Varying an antibody Fv against Arabidopsis POT1C

The starting design is an antibody Fv whose heavy and light chains rest against strands and adjoining loops of Protection of telomeres protein 1c (POT1C) from Arabidopsis thaliana. All structures and binding outcomes here are computed, not measured.

Target sequence: MAKKRDSPKLIKIKDAIKLINQEVSLIGIVLEQREPKQCRNNDWICTLRIIDDTYPSPGLTVNVYSRTLEQLPQIKNHDDMILFTRIKMQTFDSGKRVNAACSRWVSSFALFEGEDLILHADEDTSAVFVWDGTDAPPASILAK

Starting design: VH: QLQLQESGPGLVKPSETLSLTCTVSGDSISSSSYYWGWIRQPPGKGLEWIGEIYHSGSTYYNPSLKSRVTISVDTSKNQFSLKLSSVTAADTAVYYCARLTTTFEWASDYWFDYWGQGTLVTVSS VL: SYVLTQPPSVSVAPGQTARITCGGNNIGYKLVHWYQQPPGQAPVVVVYYDEDRPSGIPERFSGSNSGNTATLTISRVEAGDEAVYYCQVWDASSDHYVFGGGTKLTVL

A model of the two together, with the target as the first chain:
């Protein structure tokens, strides 16, 4: 069960890509999920490409890390939605590219499948977001 | 622009120590984003990773060479070095220094994005 | 220790597609990187993390990785693509980087 929370301030992907080395919270539509891989420190990674109405191309790459394969997001359909909380924005390739990292320590995610909402609870170190009485993501994500 | 340049003797006698230095220009060796590595290639053969070093001095070595390898870093000179002891003819190779990069610092999976030109070291009496 | 197996050579005609394979047990769980080494030159990374290209590498270089096989695909092959190509992974069980034996691409 979620504990007392400050509501995350959701921002648009277009704004997030300017906030390098900062933690942000955002919602996006999952356009692509790459197959899970094991990193050399034995964590698991899957890479998502997500979009919103402000950044429909090329999309934001989000690397999601977990201790186990089962804890990675289980994307089932094109256009599933994912809420990320406190993901870290970063640059690479000599500052030419931006991605984000969803760490297993401070970040969390919630996955929304089609018409049904499925909340993915991480292990002891994560939080689950629950929308106040709504069955859909915030209208600002969907409208734009 | 980032450049890596190997330097050191091109001829080393058997049983002695091979010693090479890589000079980094165009970027700081102290960046938290990178490891600095050595790779070798015997003439006409494939690539073999020797080891790598982080700017703090932390190292990883190829297990097959670990007993003979020392990699060190000198951040004030923007350089890192390779020593390979007790060399034999089998250690004759082109030696490359290279930068290892990643897309996220703690992801721990890296690739070699910039390479030096390489320097041939021949082990011969 | 972990072994990566590459064919020793691949020949293709100009303008055709070259496919260079890298075989390894469960390589689909690993991140694969690919290097091009032109004759007498240092290697240059052409694909990292299975399928990503560094800036400056043309789109005709692409990668894939699933099951026991990773593949580097070079479409619209040019004479300038003649080189030896190496795949590379990290092997966590032996804590070291492993390179494949290399594949010589010949453009005929």

Residues are numbered sequentially along each chain, not by an antibody scheme, and binder residues are marked heavy or light. Acidic side chains meet basic ones on the target: heavy E52 pairs with target R40, light D50 with target K37, and light E51 and D52 with target R34. In CDR-H3, heavy F104 lies against the strands, while light Y29 makes a backbone hydrogen bond with target Q38.

The first design combines heavy E52N with light L31V. Heavy E52, in CDR-H2, forms a salt bridge with target R40, and light L31, in CDR-L1, rests against target K37. In silico, affinity falls far below that of the start, which remains the best design so far. The variant cannot be placed reliably on the target, so its contacts are unknown. Losing the charge pair and shortening the leucine could both hurt, but their effects cannot be separated.

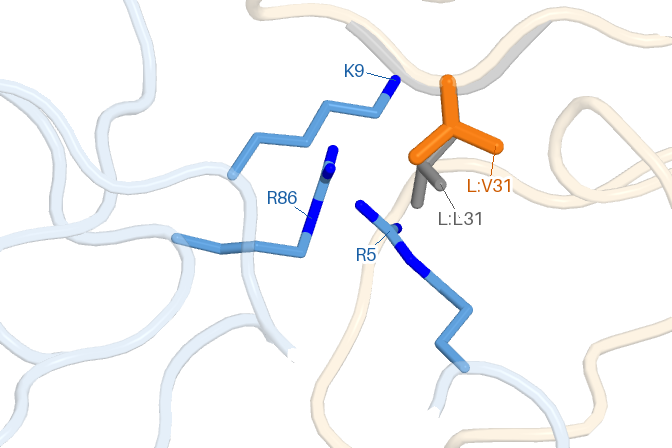
Light L31V, with the old binder laid onto the new pose, showing the old side chain in gray, the new one in orange and target R5, K9 and R86 in blue. These views use one predicted model apiece and draw its polar contacts as dashes; the discussion ignores those that don't recur across predictions.

Heavy S108W replaces a CDR-H3 serine that touches target R40 and N41 and hydrogen bonds to the latter's backbone. Following this change, the target is predicted to be bound about as well as before, and the serine stays. Tryptophan keeps contact with target R40 but not N41. Nearby, heavy E105 gains a salt bridge to target K88 as heavy T103 loses its bond to target Q90, so gains and losses may cancel.

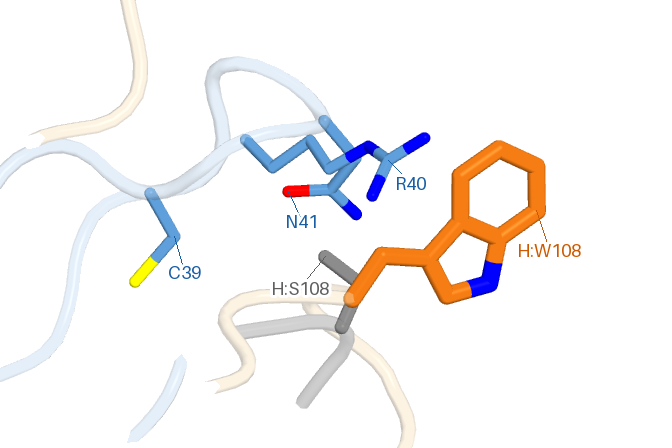
Heavy S108W with target C39, R40 and N41.

Light Y97Q alters a CDR-L3 tyrosine that hydrogen bonds to target R40. With the binder modified this way, its computed affinity holds about steady, and the change is set aside. Glutamine only grazes the arginine, while heavy S108 gains a bond to that residue's backbone. The tyrosine's hydrogen bond therefore seems replaceable.

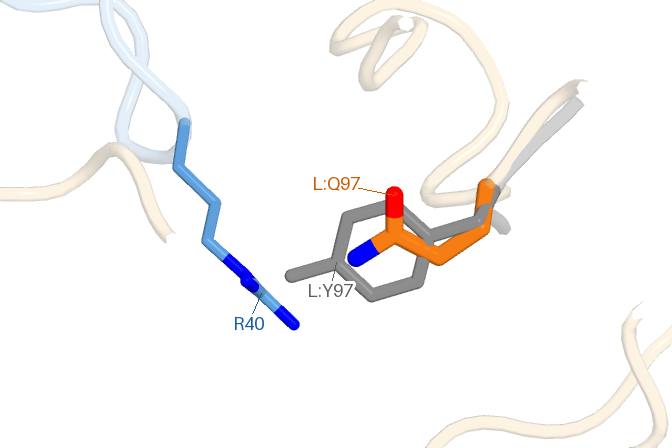
Light Y97Q with target R40.

Light A92Y enlarges a CDR-L3 alanine that scarcely reaches target R40 and N42. The modelled interface is plausibly as stable as before, so the start remains the best design so far. Tyrosine leans on target Q38 and hydrogen bonds to it, but light Y49 loses its backbone bond to target R34. New contacts may bring little when others loosen to accommodate them.

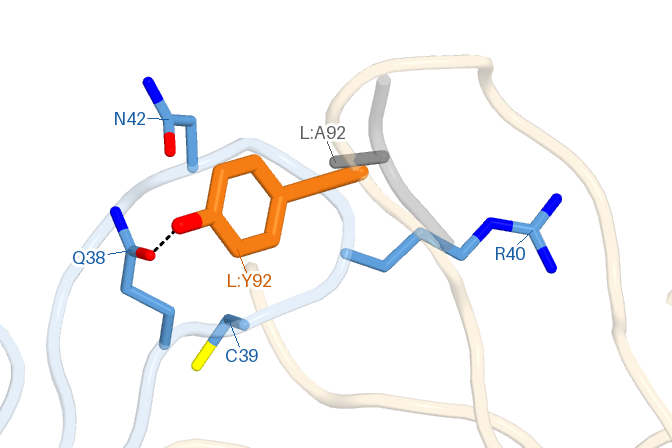
Light A92Y with target Q38, C39, R40 and N42.

The next design pairs heavy S108G with light A92S, replacing the serine that sits against target R40 and N41 and the alanine near target R40 and N42. Predicted binding shows a gain over the start, and both changes are carried forward. Neither new residue makes more than glancing contact, so the contacts do not explain the result. Glycine may let CDR-H3 adopt a more comfortable backbone shape, but neither change is tested alone.

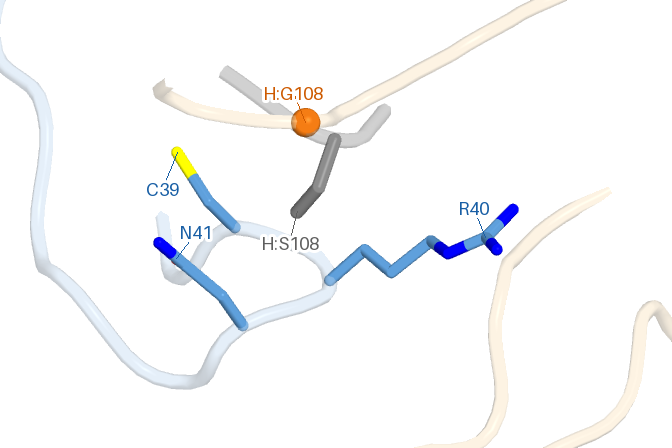
Heavy S108G with target C39, R40 and N41.

Heavy L100M changes a CDR-H3 leucine that has no lasting contact with the target. In this variant, binding is expected to be about as strong as in the best design so far, and the change is not kept. Methionine also makes no steady contact, although hydrogen bonds shuffle elsewhere. Exchanging one nonpolar side chain for another here probably alters little that the target encounters.

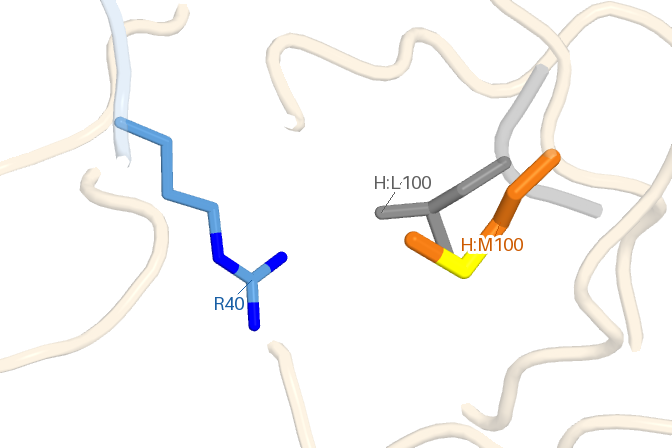
Heavy L100M with target R40.

Heavy L100D puts a short acid in place of the same unengaged leucine. In silico, affinity is on par with the best design so far, which stays unchanged. Aspartate forms a salt bridge with target R40, while heavy T103 loses its bond to target Q90 and heavy A107 leaves target Y65. These losses, with the cost of stripping water from a charge, may offset the new pairing.

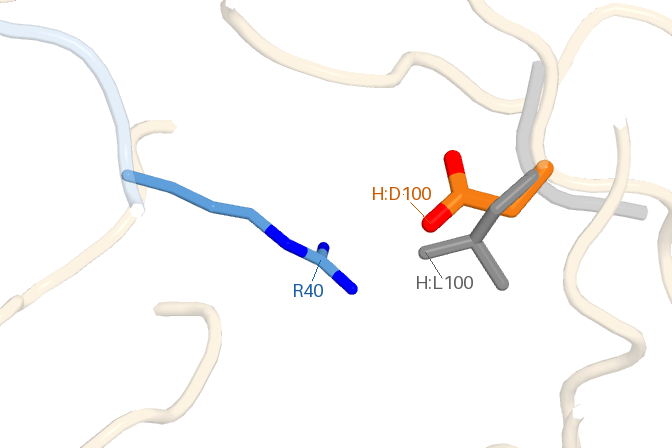
Heavy L100D with target R40.

Heavy F104R replaces the CDR-H3 ring that lies against target Y65, Q90 and A101. After this change, the target is predicted to be bound less well than by the best design so far, and arginine is dropped. The pose shifts, with the new side chain touching target I45 and N63 and hydrogen bonding to target T47. It also comes close to target R34, suggesting that a long, positively charged side chain fits poorly on this already basic surface.

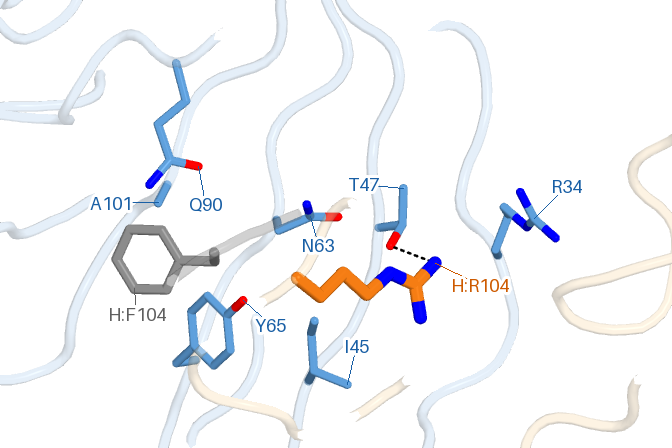
Heavy F104R with target R34, I45, T47, N63, Y65, Q90 and A101.

Heavy L100E exchanges the CDR-H3 leucine, still without a steady target partner, for glutamate. Computed affinity rises slightly, making this the best design so far. Glutamate only brushes target R40, but heavy Y110 now settles against that arginine, while heavy W106 loses contact with target Y65 and W105. Charge alone is an unlikely explanation, since aspartate makes a salt bridge without a predicted gain. The longer acid may offer some attraction while suiting the loop's shape better.

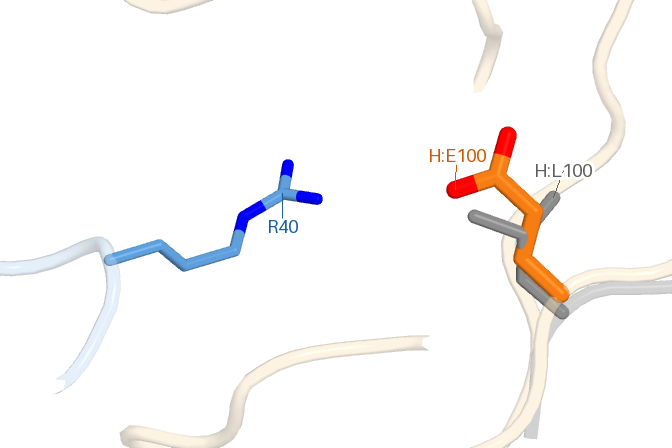
Heavy L100E with target R40.

Heavy D109Y replaces a CDR-H3 aspartate in faint contact with target R40. The modelled interface is plausibly about as stable as that of the best design so far, and aspartate is retained. Tyrosine reaches target I45, and heavy W106 takes up contact with target Y65 as heavy F104 and A107 lose it. The loop appears to trade one packing arrangement for a comparable one.

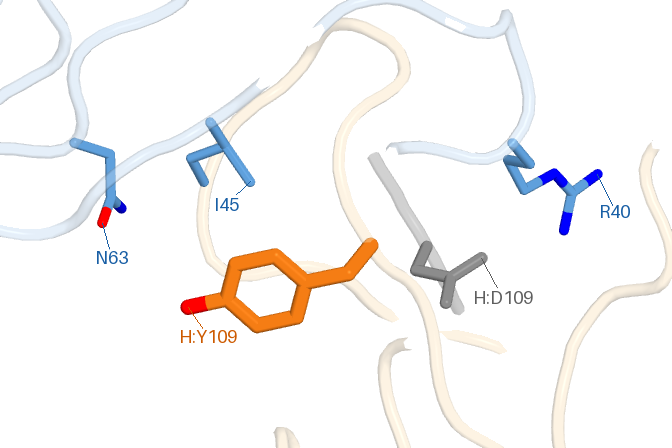
Heavy D109Y with target R40, I45 and N63.

Heavy F104D substitutes a small acid for the phenylalanine, which at this stage rests on target Y65. For predicted binding, the result is a gain over the best design so far, and the change is carried forward. Aspartate hydrogen bonds to target N63 and Y65 and fits against target Y65, Q90 and A101, while heavy W106 regains target W105. This site offers hydrogen bond donors that a phenyl ring cannot use well. A compact acceptor probably suits it better than either the ring or the long, positive arginine.

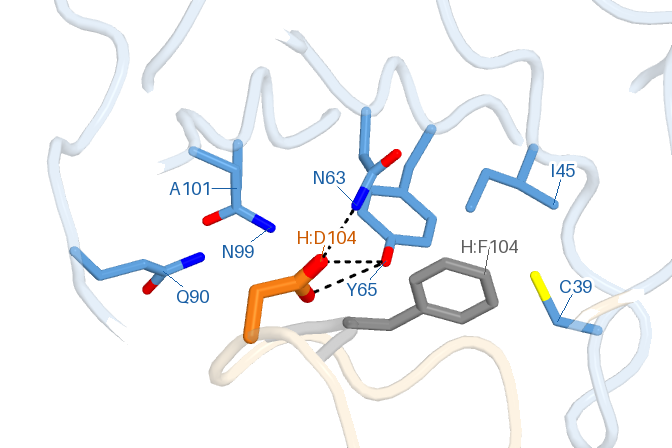
Heavy F104D with target residues including N63, Y65, Q90 and A101.

Light D50E lengthens the CDR-L2 acid that forms a salt bridge with target K37. In this variant, the computed association is about as strong as in the best design so far, and aspartate stays. Glutamate preserves the bridge and also lies along the lysine, but light Y49 loses its backbone bond to target R34. The charge pair seems to tolerate either length.

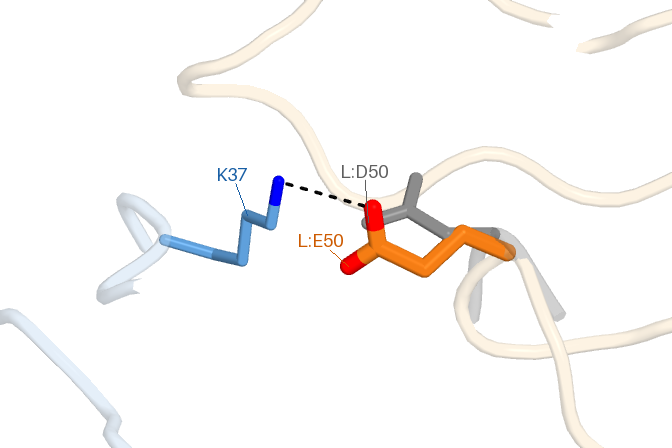
Light D50E with target K37.

Another design combines light Y29H with light S55K. The CDR-L1 tyrosine touches target W44 and bonds backbone to backbone with target Q38, while the CDR-L2 serine hydrogen bonds to target D93. In silico, affinity is level with the best design so far, and neither change is kept. Histidine retains the backbone bond but loses target W44. Lysine contacts target K96, and a backbone hydrogen bond links it to target D93. Bonds made through backbone may help these positions tolerate substitution, though opposing effects could also be cancelling.

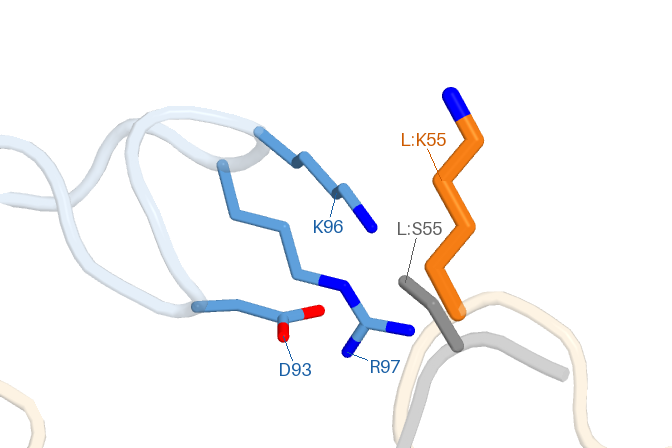
Light S55K with target D93, K96 and R97.

Heavy E105T replaces a CDR-H3 glutamate that lies against target K88 and forms a salt bridge with it. Following this change, the target is expected to be bound about as well as by the best design so far, which stands. Threonine only skims target Q90, and light E51 also loses its salt bridge to target R34. The contacts do not explain why these losses cost so little, though charge pairs exposed to water often contribute only modestly.

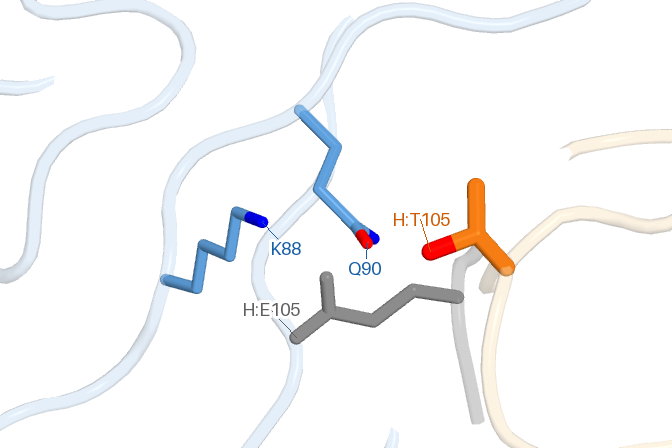
Heavy E105T with target K88 and Q90.

The best design overall carries heavy L100E, heavy F104D, heavy S108G and light A92S. It is predicted to bind far better than the start, and its interface is modelled with confidence.

Final design: VH: QLQLQESGPGLVKPSETLSLTCTVSGDSISSSSYYWGWIRQPPGKGLEWIGEIYHSGSTYYNPSLKSRVTISVDTSKNQFSLKLSSVTAADTAVYYCARETTTDEWAGDYWFDYWGQGTLVTVSS VL: SYVLTQPPSVSVAPGQTARITCGGNNIGYKLVHWYQQPPGQAPVVVVYYDEDRPSGIPERFSGSNSGNTATLTISRVEAGDEAVYYCQVWDSSSDHYVFGGGTKLTVL

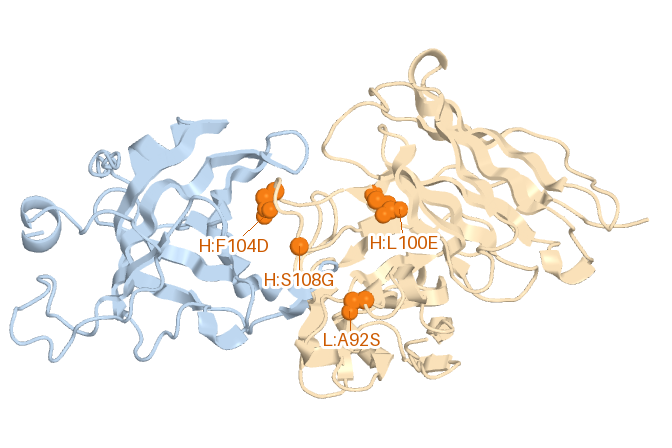
The whole final complex, with the target in pale blue, the binder in pale orange and side chains that differ from the start as orange spheres.

The predictions favor a binder that meets this target's basic side chains with acids: heavy E52 at target R40, either acid at light 50 for target K37, and light E51 and D52 at target R34. In the final model, heavy Y110 and light W90 and Y97 also surround target R40. The clearest single preference is for a short, acidic hydrogen bond acceptor at heavy 104, facing target N63 and Y65. Glutamate at heavy 100 is slightly favored. Glycine at heavy 108 and serine at light 92 are favored as a pair, and they end up hydrogen bonding to the backbone of target R40 and to target N42, respectively.

The predictions argue against arginine at heavy 104, and against removing the heavy E52 charge while shortening light L31. They show no advantage in large aromatic side chains at heavy 108, heavy 109 or light 92, where new contacts come with losses elsewhere in the interface.